# Minibinder substitutions against NAD(P)H-flavin reductase

The target, NAD(P)H-flavin reductase from Photorhabdus luminescens: TTLSCKVTSVEAITDTVYRVRLLPDSPFLFRAGQYLMVVMDERDKRPFSMASTPSEKEFIELHIGASELNLYAMAVMDRILDQKVINIDIPHGKAWFRKSSANPLLLIAGGTGFSYTRSILLTALEEQPKRHISMYWGGRESQHLYDLAELRLLTERYPNLKVIPVVEQSDNGWCGRTGTVLKAVLEDFGSLANYDIYIAGRFEMAKIARERFCSERDASADSMYGDAFEFI

The starting binder, 74 residues: SDEEMLERAKELLEEVNEENIDEIIKEMQEEFGEAAQQFLLVIFFADDEYDEEEATSKGFVSLFLKFLERRVER

The predicted pose of the binder on its target:
């Protein structure tokens, strides 16, 4: 379904990542973990995970990584900043949150893939507050984990939530986990049997996660979700 | 066919430059459908992982070709 949206806020949350909030002109429905398409024109739709929850009817939030190193995404931000109104095609994606399961959740995100896992995390906390959730968020450097303060506040409120930030390149002041997010998960879990696993990140990360989690940690491929899995 | 798909992507790689990248993206979506949409979704993740070579129009389409090659191989 194509909707017209007012851009109600734009915030630069890092040098390269923007938090954009949209207000559609009509009622909308989606499932946590789905994405929308920004309609640049009839022949050009560009997908973004929805970082807000389905219950947040006052806006849809996107995290858009737009930099000199990603000129493709810069065109979307240029349109947003210039026009303050955009059209979206919503919803899309099959890797949405399965609410009928009570299994512990493992949420894994790299970079702005956090938007995918954020929608799932917040929905699970709202609807299933006793469910055990482990969230791993990886980035190159500590600045790329742009919403850690929010996540830390959530861990204070929800005792069954654990958040494990991981950076590949330590900088001064970083005292947490280092390396890749997948390495951290493998170090922390001897078994992933009976976990529901949701993964957002680049292609190679999703491929390696499925291969190693299933072969080395007893994960079930049927309980692993991510948009990249549709074609690997 | 898979061979026709990969050959078309190689043609797009030869054609792309900094002036026509927006049109190439449109052609990618028209000609490759869901595969192009899935590629576009995935590359928006972790944009801090791009290097300077990947940030060019040629680099972008080269990544798409590599993506299609992996898809064909499975």
């Amino acid at each position: 379904t194509t909707l017209s949206c007012k851009v109600t806020s734009v915030e630069a949350i890092t040098d390269t990542v923007y938090r954009v909030r949209l207000l559609p002109d009509s009622p909308f429905l989606f499932r946590a973990g789905q994405y929308l398409m920004v309609v640049m024109d009839e022949r050009d739709k560009r997908p973004f995970s929805m970082a807000s929850t389905p219950s947040e009817k006052e806006f849809i939030e996107l995290h858009i990584g737009a930099s000199e190193l990603n000129l493709y995404a810069m065109a979307v931000m240029d349109r947003i900043l210039d026009q303050k109104v955009i059209n979206i095609d919503i919803p899309h994606g099959k890797a949405w949150f399965r609410k009928s399961s009570a299994n512990p959740l493992l949420l894994i995100a790299g970079g702005t893939g956090f938007s995918y896992t954020r929608s799932i995390l917040l929905t699970a906390l709202e609807e299933q507050p006793k469910r055990h959730i482990s969230m791993y968020w990886g980035g190159r450097e500590s600045q790329h984990l742009y919403d850690l303060a929010e996540l830390r506040l959530l861990t204070e409120r929800y005792p069954n939530l654990k958040v494990i930030p991981v950076v590949e390149q330590s900088d001064n002041g970083w005292c947490g986990r280092t390396g890749t997010v997948l390495k951290a998960v493998l170090e922390d879990f001897g078994s992933l049997a009976n976990y529901d696993i949701y993964i957002a990140g680049r292609f190679e990360m999703a491929k390696i996660a499925r291969e190693r989690f299933c072969s080395e940690r007893d994960a079930s491929a049927d309980s692993m979700y991510g948009d990249a899995f549709e074609f690997i | 066919s898979d061979e026709e798909m990969l050959e078309r992507a190689k043609e797009l790689l030869e054609e792309v430059n900094e002036e026509n990248i927006d049109e190439i993206i449109k052609e990618m979506q028209e000609e490759f459908g869901e595969a192009a949409q899935q590629f576009l979704l995935v590359i928006f993740f972790a944009d801090d992982e791009y290097d300077e070579e990947e940030a060019t129009s040629k680099g972008f389409v080269s990544l798409f070709l590599k993506f299609l090659e992996r898809r064909v191989e499975r």

The binder's third helix lies across target Y35, P47 and F48 and reaches target T112 and G113. Target Y72 flanks it, as do target F203 and F231. The binder's second helix meets a charged patch at target D41, R43 and D44. All structures and outcomes here are computed; no binder has been made or measured.

## 1. Position 54

The first substitution is E to L at position 54, where the glutamate forms a salt bridge with target R202. In silico, it should raise affinity slightly. L54 only grazes target L69, L71 and R202, so the contacts offer no clear reason. This variant becomes the working design.

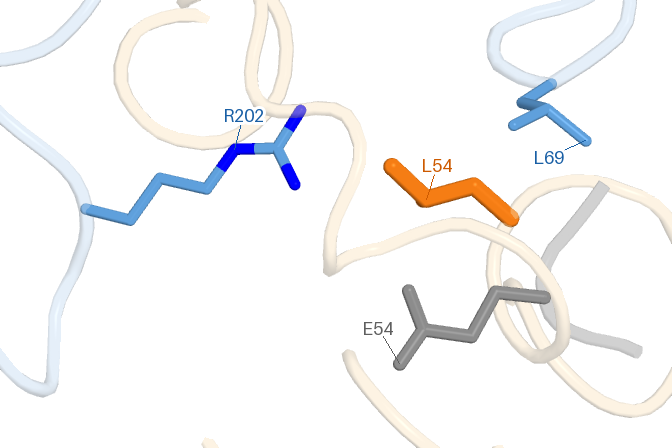
E to L at position 54, with the old side chain gray, the new one orange, and target L69 and R202 blue. Only one of the repeated predictions is pictured each time, with dashes for its possible hydrogen bonds; the text follows the consensus of the predictions, so the two can differ.

## 2. Position 29

Q to R at position 29 replaces a glutamine that hydrogen-bonds to target D44 and the backbone of target K45. For this substitution, predicted binding is lower. R29 pairs with target D44 but sits close to target R46. The binder shifts and loses salt bridges to target D41 and R43, perhaps because the added charge unsettles this patch. Q29 stays.

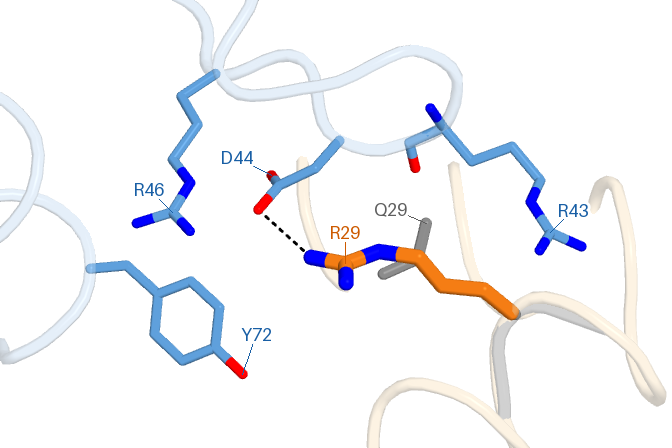
Q to R at position 29, the old binder overlaid on the new pose, with target R43, D44 and R46.

## 3. Position 50

Y to H at position 50 changes a ring resting against target R202. Relative to the working design, the result is predicted to be an equivalent binder. H50 makes no lasting target contact, which suggests the tyrosine's packing contributes little. Y50 stays.

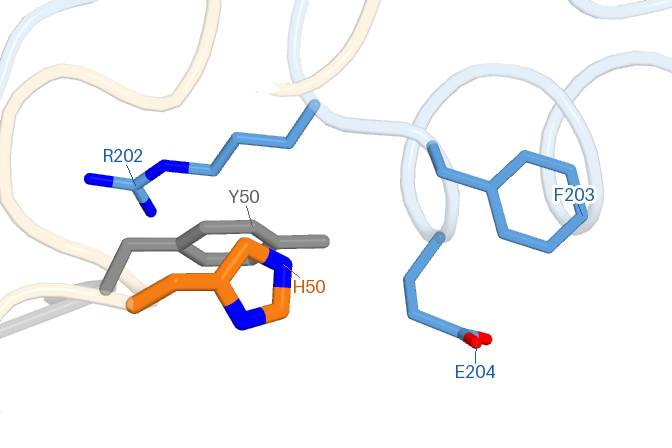
Y to H at position 50, with target R202, F203 and E204.

## 4. Position 50

Y to D at position 50 replaces the same ring beside target R202. In silico, this should lower affinity. D50 also lacks a stable contact, and the binder shifts. Since histidine is tolerated, the negative charge, possibly repelled by target E204, is a likelier cause than lost packing. Y50 stays.

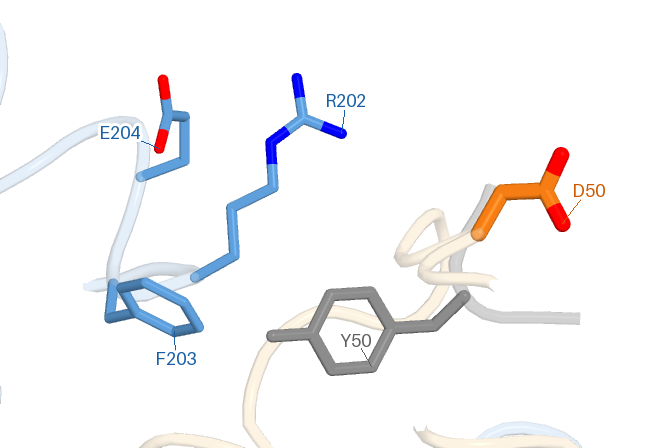
Y to D at position 50, with target R202, F203 and E204.

## 5. Positions 40 and 45

This step combines L to F at position 40 with F to D at position 45. L40 touches target P47, and F45 lies against target G113, A200 and G201. For the pair, predicted binding is higher.

F40 still touches target P47, while D45 hydrogen-bonds to target S49 and, through its backbone, to target T112 and G113. Binder D51 also gains a hydrogen bond to target S67. A polar residue may suit the hydroxyls and backbone around position 45, though the two effects cannot be separated. Both substitutions carry forward.

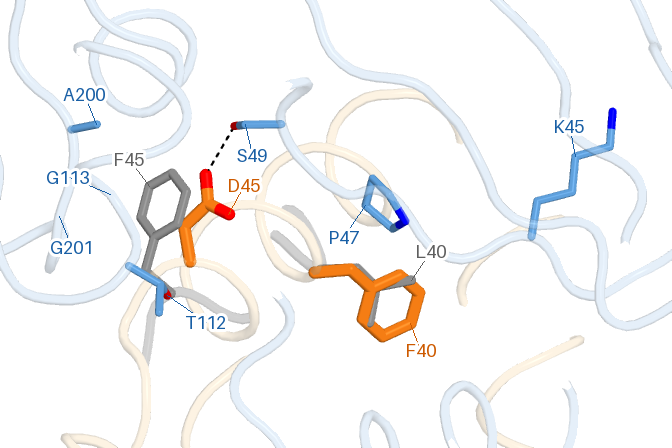
L to F at position 40 and F to D at position 45, with target P47, S49, T112 and G113.

## 6. Position 51

D to E at position 51 lengthens a side chain that bonds to target S67 and touches target L69. Relative to the working design, this gives a poorer predicted binder. E51 keeps the packing but loses the hydrogen bond, probably because the extra carbon misplaces its carboxylate. D51 stays.

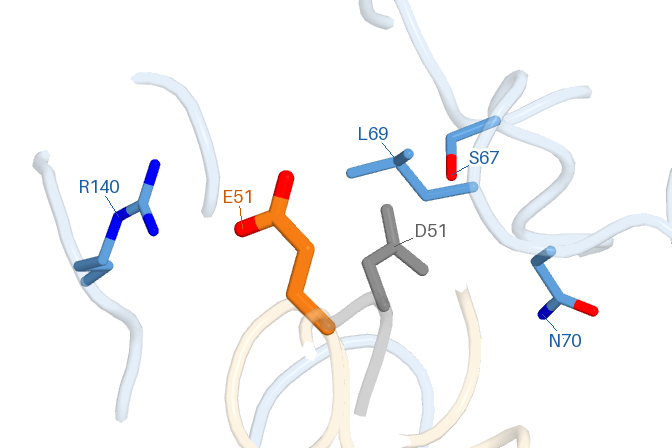
D to E at position 51, with target S67, L69 and N70.

## 7. Positions 38 and 40

Q to L at position 38 comes with F to M at position 40. Q38 hydrogen-bonds to target Y35 and touches target D227 and F231; F40 rests on target P47. In silico, the pair should raise affinity.

L38 lies against target D227, E230 and F231, and M40 keeps the proline contact. Leucine may suit the aromatic face of target F231, or flexible methionine may fit better than a ring. Both join the working design.

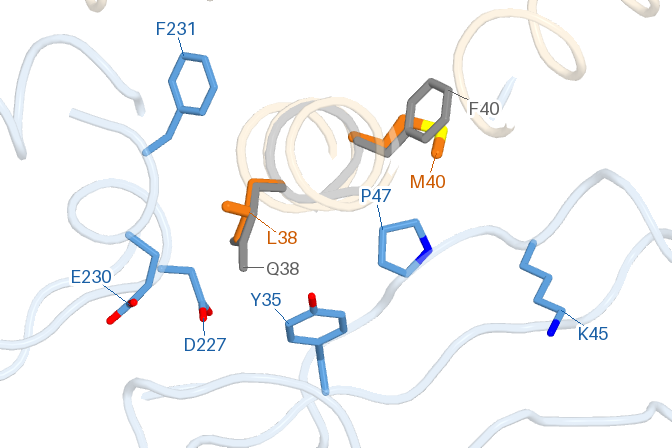
Q to L at position 38 and F to M at position 40, with target Y35, P47, D227, E230 and F231.

## 8. Positions 38 and 47

L to F at position 38 is paired with D to A at position 47. L38 contacts target D227, E230 and F231, while D47 only brushes target G111. For these substitutions, computed binding is lower. F38 loses touch with target D227, and A47 meets target G65. Either the bulkier ring or the missing carboxylate could be responsible. Neither is kept.

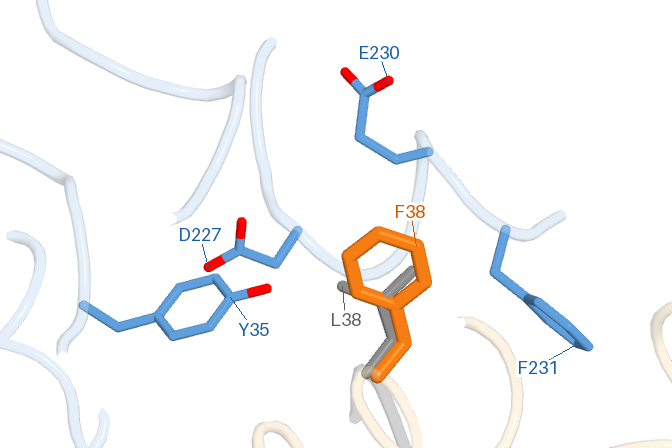
L to F at position 38, with target D227, E230 and F231.

## 9. Positions 38 and 55

L to F at position 38 now accompanies A to S at position 55, where alanine skims target L69. Relative to the working design, the modelled variant is an equivalent binder. F38 contacts target Y35, E230 and F231, and S55 forms a backbone hydrogen bond with target L69. This hints that position 47 caused the loss in step 8, unless serine offsets a cost of the ring. Neither is kept.

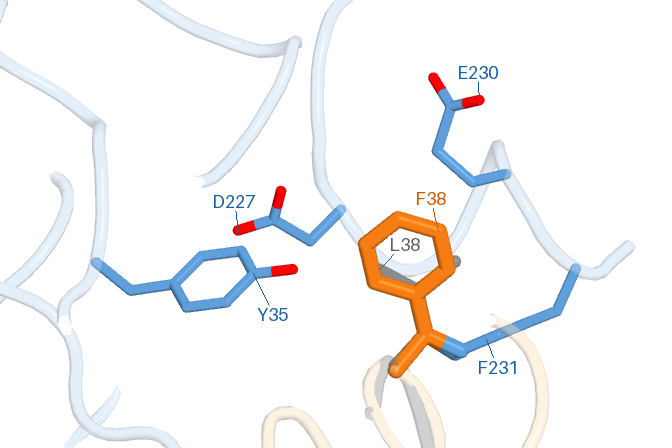
L to F at position 38, with target Y35, E230 and F231.

## 10. Positions 44 and 57

This step makes F to I at position 44 and S to T at position 57. F44 sits against target P47, F48 and Y72; S57 hardly reaches target Y72. In silico, the pair should not alter affinity. I44 contacts target F48, Y72 and A73, and T57 remains peripheral. The hydrophobic patch apparently does not require a ring. The working design stands.

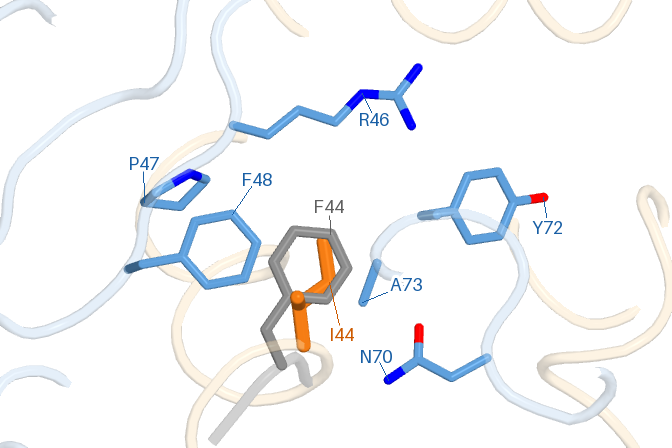
F to I at position 44, with target P47, F48, Y72 and A73.

## 11. Positions 25 and 57

I to V at position 25 comes with S to P at position 57. I25 leans on target Y72, which S57 only grazes. For this pair, predicted binding is steady. Both new residues make only marginal contact, suggesting that neither position contributes much. Binder D45 also loses its bond to target S49 without evident cost. Neither substitution is kept.

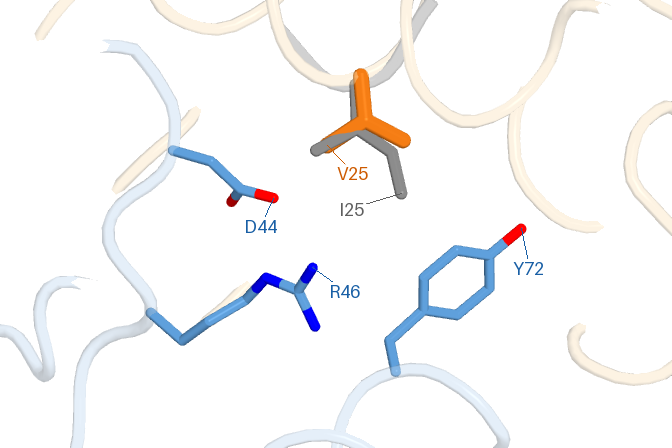
I to V at position 25, with target D44, R46 and Y72.

## 12. Position 45

D to Q at position 45 replaces the aspartate bonded to target S49 and G113. Relative to the working design, this makes a slightly better predicted binder. Q45 keeps the bond to target S49 and lies against target T112 and G113. A neutral amide may be easier to bury here than a charge. Q45 carries forward.

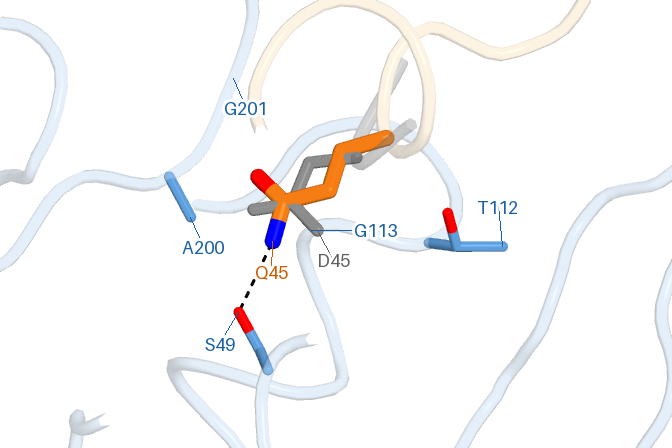
D to Q at position 45, with target S49, T112 and G113.

## 13. Position 35

A to L at position 35 enlarges a side chain touching target F231. In silico, this should raise affinity. L35 meets the same ring and plausibly covers more of it, while binder R71 gains a hydrogen bond to the backbone of target E230. L35 carries forward.

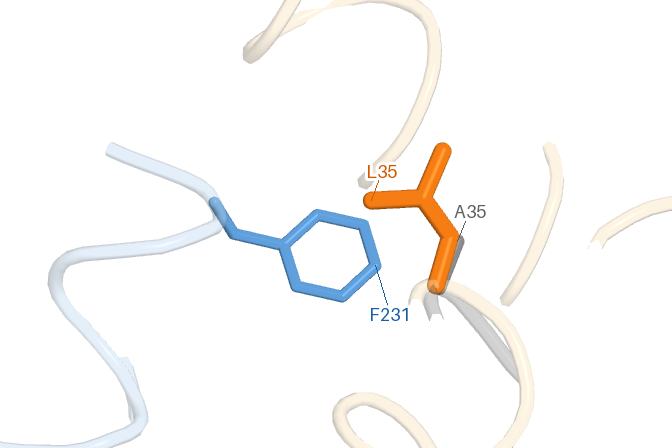
A to L at position 35, with target F231.

## 14. Positions 37 and 50

Q to L at position 37 is combined with Y to H at position 50. Q37 contacts target M37, and Y50 now just brushes target F203. For the pair, predicted binding is lower.

L37 touches target M37, K45 and P47, H50 has no lasting partner, and binder L38 loses contact with target F231. Histidine is tolerated in step 3, so suspicion falls on L37, although the surrounding design has changed. Neither is kept.

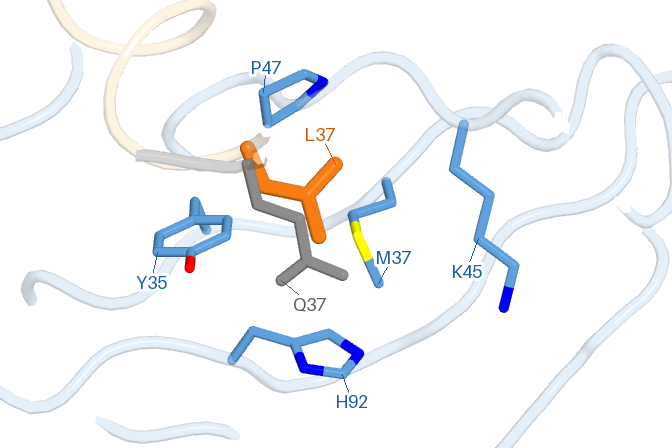
Q to L at position 37, with target M37, K45 and P47.

## 15. Position 67

F to V at position 67 shrinks a residue lying against target F203 and F231. Relative to the working design, the variant is expected to bind equally well. V67 reaches both rings, so a smaller hydrophobic group seems sufficient. F67 stays.

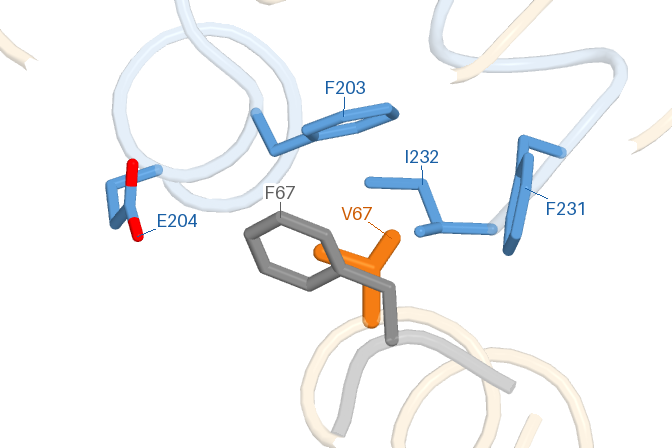
F to V at position 67, with target F203 and F231.

## 16. Position 44

F to L at position 44 replaces the ring touching target P47, F48 and Y72. In silico, this should not alter affinity. Like isoleucine, L44 contacts target F48, Y72 and A73, again suggesting that several hydrophobic shapes fit. F44 stays.

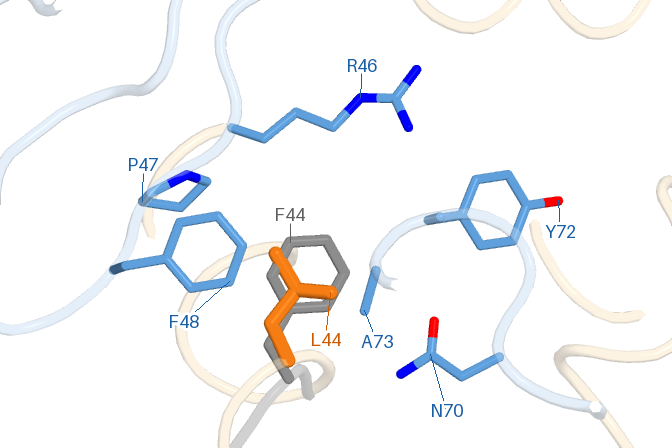
F to L at position 44, with target P47, F48, Y72 and A73.

## The final design

The best design overall comes from step 13: SDEEMLERAKELLEEVNEENIDEIIKEMQEEFGELAQLFMLVIFQADDEYDEELATSKGFVSLFLKFLERRVER

It differs from the start by L35, L38, M40, Q45 and L54. It is predicted to bind far better, and its interface is modelled with confidence.

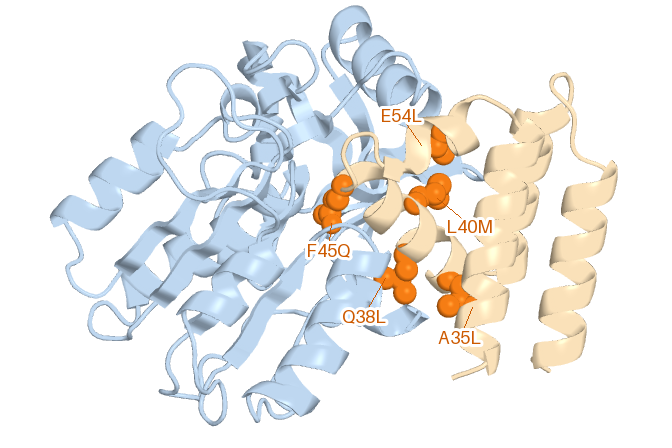
The final complex, with the target pale blue, the binder pale orange, and side chains that differ from the start as orange spheres.

## What this target wants

The predictions favor a largely hydrophobic face on the binder's third helix. Leucines at 35 and 38 cover target F231, though only the gain at 35 is isolated. Binder M40, L41 and F44 cover target P47 and its neighbors. Positions 44 and 67 accept aliphatic side chains as well as rings.

Among these contacts, the favored design keeps polar residues: neutral Q45 toward target S49, Q29 toward target D44, Q37 beside target M37, and the short D51. Binder E23, K26 and E30 form salt bridges with target D41 and R43.

The predictions disfavor arginine at 29, aspartate at 50 and glutamate at 51. Leucine at 37 and alanine at 47 are also suspect, although each appears only alongside another substitution.